Student: The target is a membrane-anchored ubiquitin-fold protein from Cuscuta sect. Cleistogrammica, or possibly one domain of it: MIKIKFRLNDGSDIGPADYEDQLTVESLKEKVIAGWPKGKSIVPKEPSELKLISSGKVLENSKTVGQCKLPFSDADDVITMHAVVQLAQTKAKSEKKIDDDPKKKICSCSIL

The starting design is a 77-residue minibinder: GFRVYIVRDEDGDIYAIIDDTDRDIIIAFEYIDTENPDEIFNEGVNIAYDALRRNGIDDYGEVEAKVRAAVEKFLAQ

Structure prediction before any mutation:
Amino acid sequence: MIKIKFRLNDGSDIGPADYEDQLTVESLKEKVIAGWPKGKSIVPKEPSELKLISSGKVLENSKTVGQCKLPFSDADDVITMHAVVQLAQTKAKSEKKIDDDPKKKICSCSIL
Amino acid sequence: GFRVYIVRDEDGDIYAIIDDTDRDIIIAFEYIDTENPDEIFNEGVNIAYDALRRNGIDDYGEVEAKVRAAVEKFLAQ
């Protein structure tokens, strides 16, 4: 059993709660979605709409929780993950047809 | 403050991740459509500036150094 807390983009948390280390990341996402807090303006419907991030790594759906090499904490047995919701725009993820390439904020500043 | 990561997911796609270290929340998770290190740096900088602006974080002077460090770490993998 691994105790995990999920931090959302609005600063709220889901959990902490215990999860089996044999659970796949995809199944973990299903459980998180099933218990998603009421009243949120953005609600994922399936695992493909949710990214789990730990220590700057995006967790892979096919791995188990135990395989993700989650951060060691000698003093704390709760792992914090960030949960990012990416809705329906997923099919548009590779959408580079946002046209215009060169004149978006090219370089960092207007001095260029 | 903020933190910058440049990462590759299981499908091989590259993303910039910007987090707000004061609130411990992610403020940007954006796809980078290139493998060219100089272009990854430029896109990371643009993503970070936009994320900071949208979130009222005015640590703009640190953006280029942090993005460069994240890109160097990414290339070392």

Where do they meet?

Tutor: Mainly on the target's sheet, around Arg7, Lys51, Ile53, His82 and Val84, and on nearby loops carrying Gly56, Val58, Glu60, Asn61 and Gln86. The binder presents its own three strands and their connecting loops. All structures and binding effects here come from computation, with nothing measured in a laboratory. Each mutant is compared with the parent, meaning the best design so far.

Student: What does Ile25Ala do, in the binder's third strand?

Tutor: It is predicted to bind worse. Ile25 rests against target Arg7, whereas alanine only grazes Arg7 and His82. The binder repositions and brings its Tyr31 against target Lys91, but that apparently cannot replace a larger side chain covering the arginine.

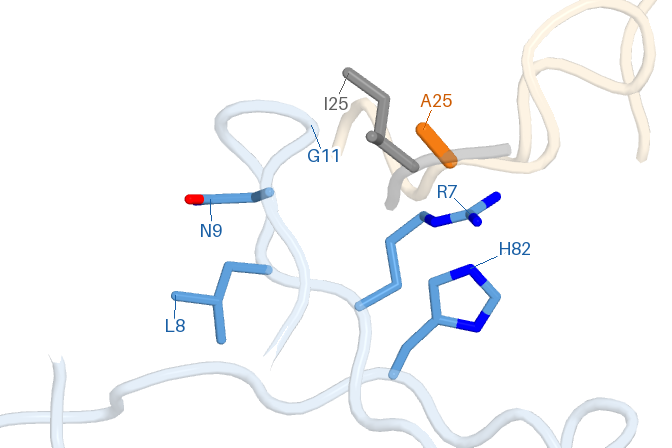
Ile25Ala near target Arg7 and His82, with the old side chain gray, the new one orange and target residues blue. Here and below, any dashes link polar atoms that lie close in one sampled model; the text goes by what most predictions agree on, which may be fewer bonds.

Student: How about Ile17Tyr, Phe29Gln, Asn46Gln and Tyr49Thr together?

Tutor: The calculation disfavors them. Binder Phe29 spans target Lys51, Ile53, Val58, Val84 and Gln86, while glutamine keeps only Val84 and Gln86. Tyr17 retains target Ile53 and adds Val58, and the binder moves so that its Tyr15 hydrogen-bonds to Gln86. Positions 46 and 49, in the first helix, stay off the interface. Losing the aromatic ring is a plausible cause, though this mutant doesn't isolate it.

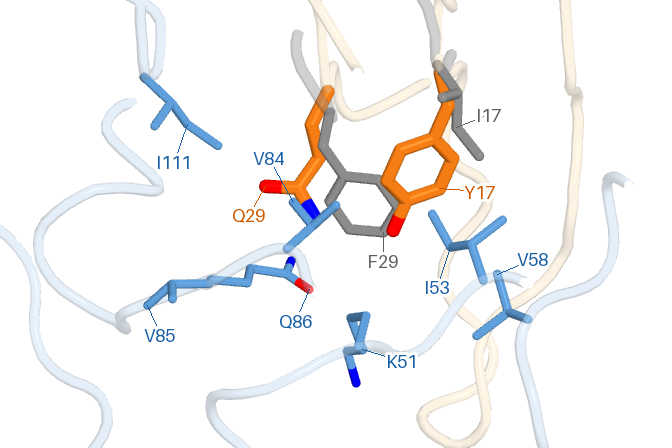
Phe29Gln and Ile17Tyr with target Lys51, Ile53, Val58, Val84 and Gln86.

Student: And Arg23Lys, Ile26Arg, Phe29His and Asn46Asp?

Tutor: That mutant is predicted to bind far worse, and it has no reliable placement on the target. In the parent, Arg23's backbone hydrogen-bonds to target Arg7, and Ile26 lies against target Ile53, His82 and Val84. Making both 26 and 29 polar may spoil the hydrophobic center, but the blame can't be divided.

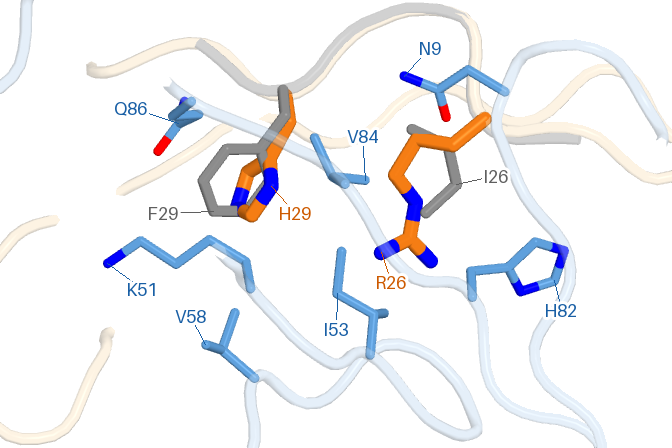
Phe29His and Ile26Arg laid onto the parent's pose, near target Ile53, His82 and Val84.

Student: What happens with Glu10Lys, in a binder loop?

Tutor: It is disfavored by the calculation. Glu10 sits near target Glu60, so reversing its charge looks attractive. But it also hydrogen-bonds to the backbone of target Asn61. Lysine still touches Glu60, yet loses that bond as the binder shifts. An acceptor here seems worth more than relief from the repulsion.

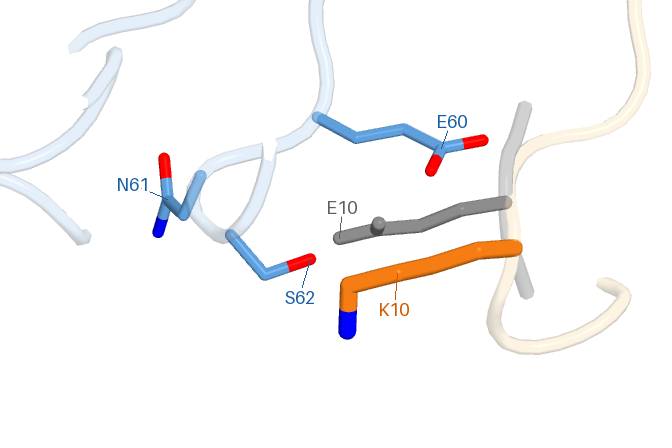
Glu10Lys beside target Glu60, Asn61 and Ser62.

Student: What about Ile17Arg, in the second strand?

Tutor: Predicted binding is much worse. Ile17 meets target Ile53, one hydrocarbon side chain against another, and with arginine no dependable complex emerges. A long, charged group probably fits badly on this nonpolar patch.

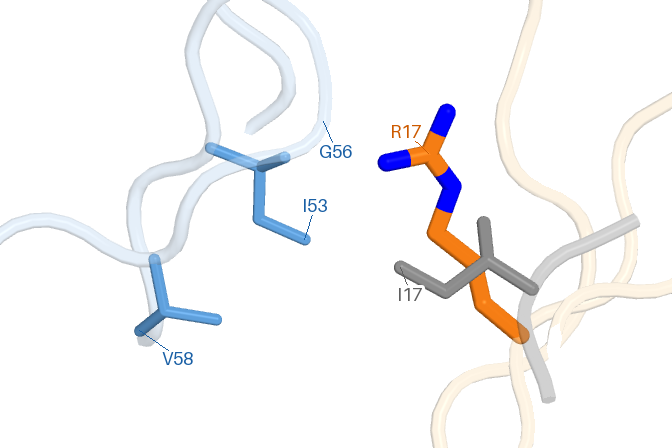
Ile17Arg near target Ile53, Gly56 and Val58.

Student: And Asp19His, further along that strand?

Tutor: It is predicted to bind better, and becomes the parent. Asp19 has no lasting contact, whereas histidine reaches target His82. The binder also resettles: its Glu10 gains another hydrogen bond to target Asn61, and its Asp13 forms a salt bridge with target Lys91. The benefit may come from both the ring contact and the adjusted fit.

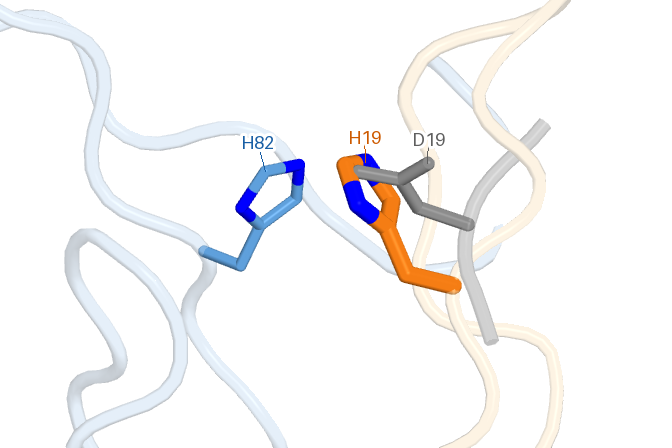
Asp19His beside target His82.

Student: With His19 in place, what does Tyr5Gln do in the first strand?

Tutor: The calculation disfavors it. Tyr5 lies over target Gly56, where the absence of a side chain lets a flat ring approach the backbone. Glutamine hardly reaches it. Binder Ile26 picks up target Ile53, but the His19 contact and Glu10's added hydrogen bond disappear, so the ring may help position the whole binder.

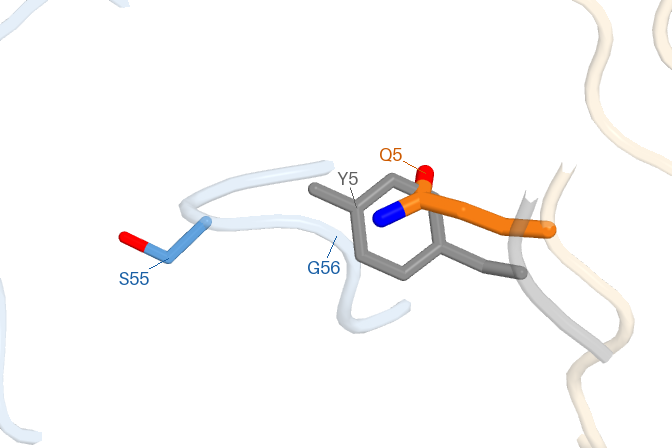
Tyr5Gln next to target Ser55 and Gly56.

Student: How does Glu10Phe fare?

Tutor: It is predicted to bind worse. Phenylalanine leans on target Leu59 and Glu60 and removes the repulsion, but cannot hydrogen-bond to Asn61. Like lysine, it suggests that those bonds are what glutamate contributes.

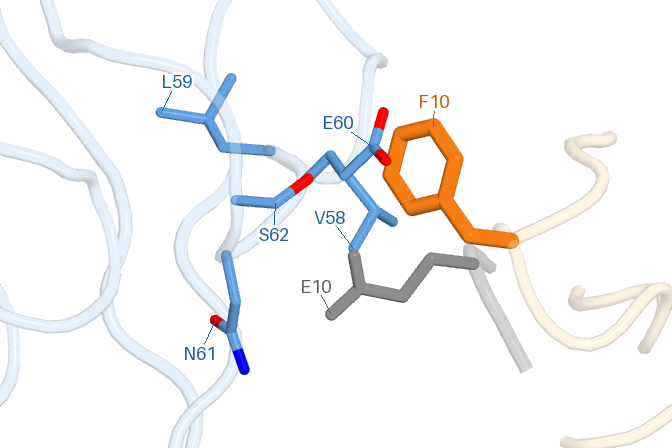
Glu10Phe along target Leu59, Glu60 and Asn61.

Student: Suppose we combine Tyr5Asp, Asp9Lys, Ile17Met and Tyr31His.

Tutor: That is strongly disfavored by the calculation. In this parent, first-strand Asp9 forms a salt bridge with target Lys51, and lysine puts two positive charges together instead. Asp5 loses target Gly56, Met17 touches Ile53 and Gly56, and His31 only brushes Lys91, as tyrosine does. Binder Phe29 gains a backbone bond to target Gln86, while Glu10 loses some of its hold on Asn61 and His19 leaves His82. The charge reversal and the missing ring are both suspects.

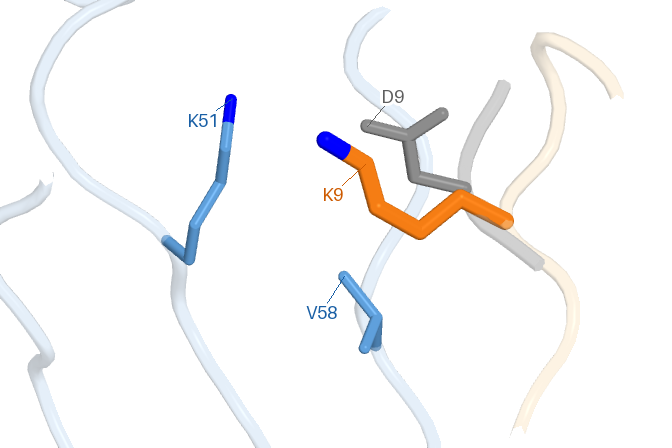
Asp9Lys near target Lys51 and Val58.

Student: What about Tyr31Trp alone, in the third strand?

Tutor: It is predicted to bind about as well, so the parent stays. Tyrosine skims target Lys91, while tryptophan settles against Lys93. This peripheral contact seems to add little.

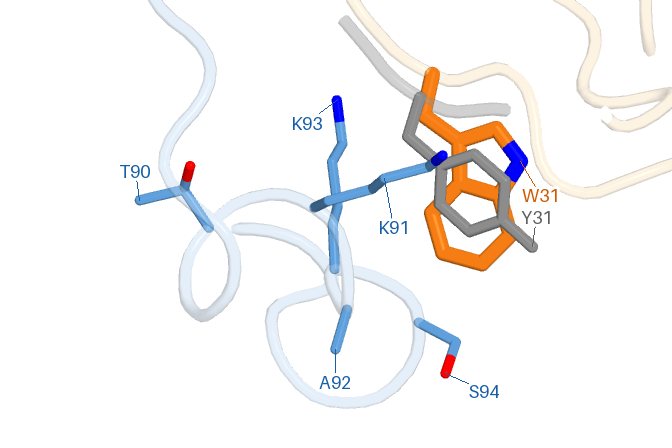
Tyr31Trp beside target Lys91, Lys93 and Ser94.

Student: And Glu10Leu, Tyr15Glu, Asp24Tyr and Ile25Trp?

Tutor: They are predicted to bind far worse, leaving no trustworthy pose. The changes remove the side chains that hydrogen-bond to target Asn61 and His82, take Tyr15's ring away from target Gln86, and add bulk beside target Arg7. Any of these could contribute.

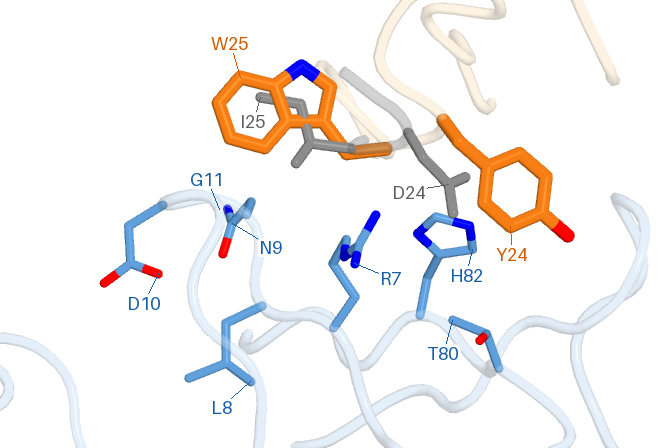
Ile25Trp and Asp24Tyr near target Arg7, Thr80 and His82.

Student: What comes of Glu10Lys, Asp24Asn, Ile26Ser and Tyr31Phe?

Tutor: The calculation heavily disfavors the combination and cannot place it with confidence. Glu10Lys is already unfavorable alone in the starting design. Here, Ser26 also offers less nonpolar surface to target His82 and Val84, and Asn24 removes a charge beside His82. Their separate costs are unknown.

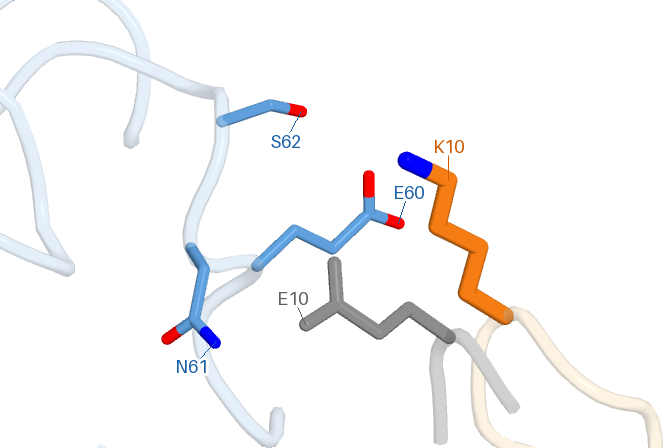
Glu10Lys laid onto the parent's pose, near target Glu60, Asn61 and Ser62.

Student: What does Ile26Gln do by itself, in the third strand?

Tutor: It is predicted to bind worse. Glutamine stays against target His82 and even hydrogen-bonds to it, but gives up Val84, and binder His19 loses its own contact with His82. The new bond apparently doesn't repay the lost hydrophobic fit.

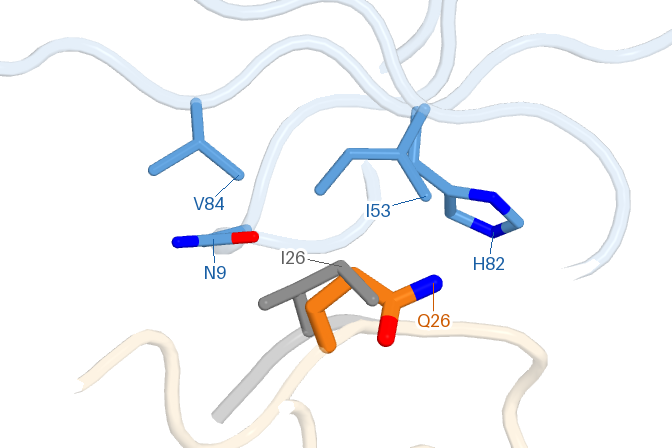
Ile26Gln among target Ile53, His82 and Val84.

Student: How about Val4Ile, Asp38Tyr, Glu62Leu and Glu64Arg?

Tutor: This mutant is favored by the calculation and becomes the parent, keeping His19. Position 4 is in the binder's first strand, 38 in its first helix, and 62 and 64 in its second. None touches the target consistently, before or after, so the contacts don't explain the gain. An effect on the binder's fold or overall charge is possible, but no single change can take the credit.

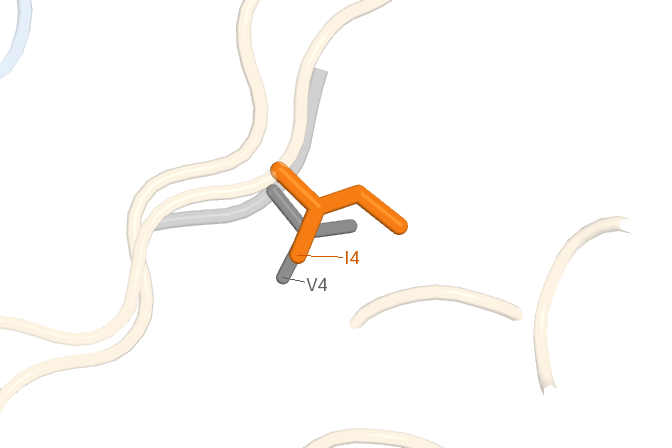
Val4Ile, with no target residue close enough to be drawn.

Student: On that parent, what does Asp24Phe do in the third strand?

Tutor: The calculation disfavors it. The backbone hydrogen bonds to target Arg7 and His82 survive, and the ring lies against Arg7, Thr80 and His82. However, aspartate's side-chain bond to His82 is gone. A small acid seems to suit this polar, arginine-flanked spot better than extra nonpolar surface.

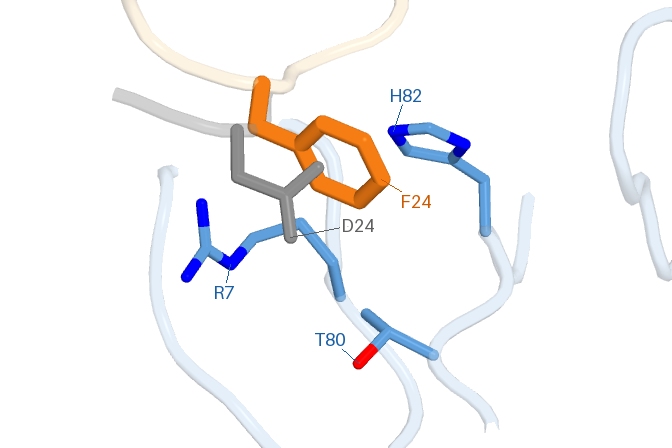
Asp24Phe against target Arg7, Thr80 and His82.

Student: And Tyr5Phe, Glu10Lys, Asp11Glu and Glu30Val?

Tutor: Predicted binding is far worse. Phe5 still covers target Gly56, and binder positions 11 and 30 remain without stable contacts. Lys10 keeps target Glu60 but loses Asn61, and neighboring binder Asp9 lets go of target Lys51 and Val58. Disruption around that binder loop is a likely cause, though Glu10Lys may not account for all of it.

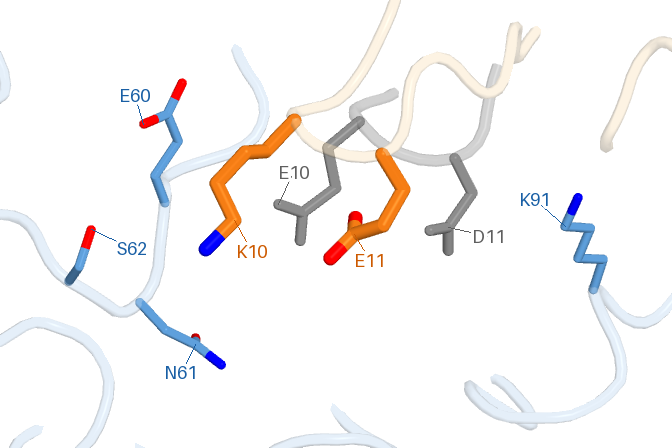
Glu10Lys and Asp11Glu with target Glu60, Asn61, Ser62 and Lys91.

Student: What about Tyr5His, Asp9Lys, Arg23Ala and Asp24Ser?

Tutor: These are strongly disfavored by the calculation, and the binder's position becomes uncertain. The parent uses these residues to engage target Gly56, Lys51, Val58, Arg7 and His82. Alanine and serine could in principle keep the backbone bonds, so suspicion falls on side-chain effects, such as a positive charge facing Lys51, without settling on any one.

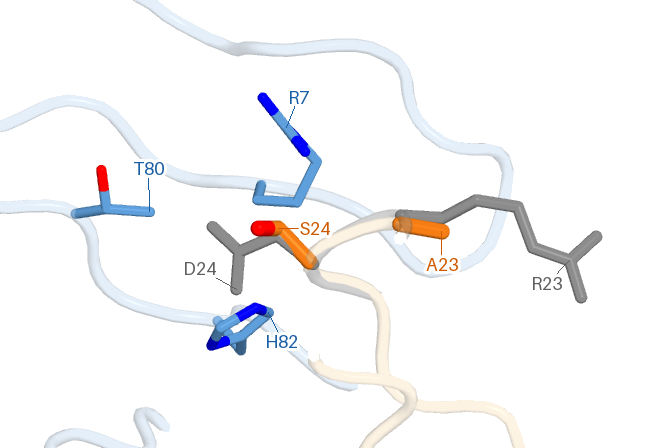
Asp24Ser and Arg23Ala laid onto the parent's pose, near target Arg7, Thr80 and His82.

Student: And Phe29Asp, in the third strand?

Tutor: It is predicted to bind much worse. Aspartate forms a salt bridge with target Lys51 and still touches Val84, but abandons Ile53, Val58 and Gln86. Meanwhile, binder Asp9 loses both its bridge to Lys51 and its contact with Val58. One salt bridge thus replaces another, while the broad hydrophobic cover, probably the ring's main contribution, is lost.

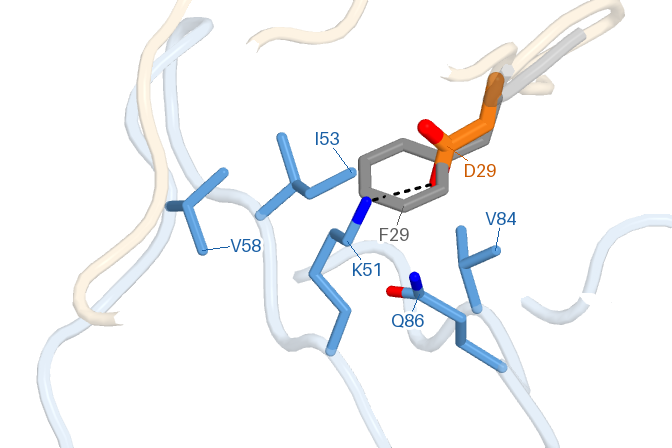
Phe29Asp among target Lys51, Ile53, Val58, Val84 and Gln86.

Student: Which design comes out best overall?

Tutor: The one carrying Asp19His plus Val4Ile, Asp38Tyr, Glu62Leu and Glu64Arg. It is predicted to bind far better than the start, with a confidently modelled interface.

Its sequence is: GFRIYIVRDEDGDIYAIIHDTDRDIIIAFEYIDTENPYEIFNEGVNIAYDALRRNGIDDYGLVRAKVRAAVEKFLAQ

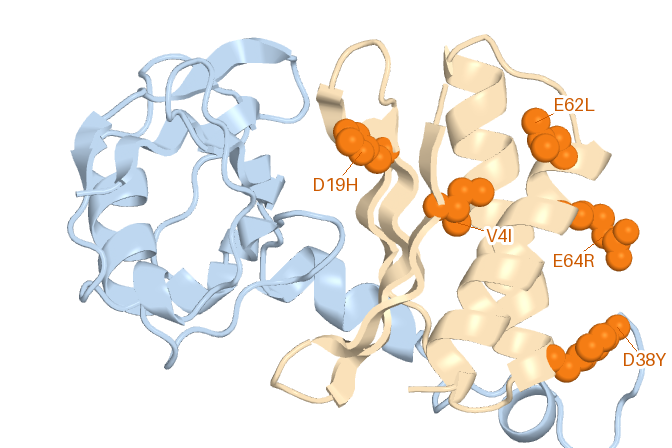
The final complex, with the target pale blue, the binder pale orange and the side chains that differ from the start as orange spheres.

Student: So what does this target want from a binder?

Tutor: The predictions favor a hydrophobic center with well-placed polar groups around it. In the center, binder Phe29 covers target Ile53, Val58 and Val84, Ile17 meets Ile53, and Ile26 meets His82 and Val84. Around them, the calculation prefers Tyr5's ring over target Gly56, Ile25's bulk against Arg7, and histidine rather than aspartate at binder position 19, beside His82.

The favored polar contacts are binder Glu10 bonding to target Asn61, despite nearby Glu60, and binder Asp24 bonding to His82, alongside backbone bonds from positions 23 and 24. The best model also pairs binder Asp9 with target Lys51, Asp13 with Lys91 and Tyr15 with Gln86, though none of these is tested alone.

The predictions argue against charged or polar replacements in the center, alanine at 25, glutamine at 5, and exchanging the acids at 10 and 24 for side chains that lose their hydrogen bonds. A new salt bridge or hydrogen bond is not expected to help here if it costs the hydrophobic fit.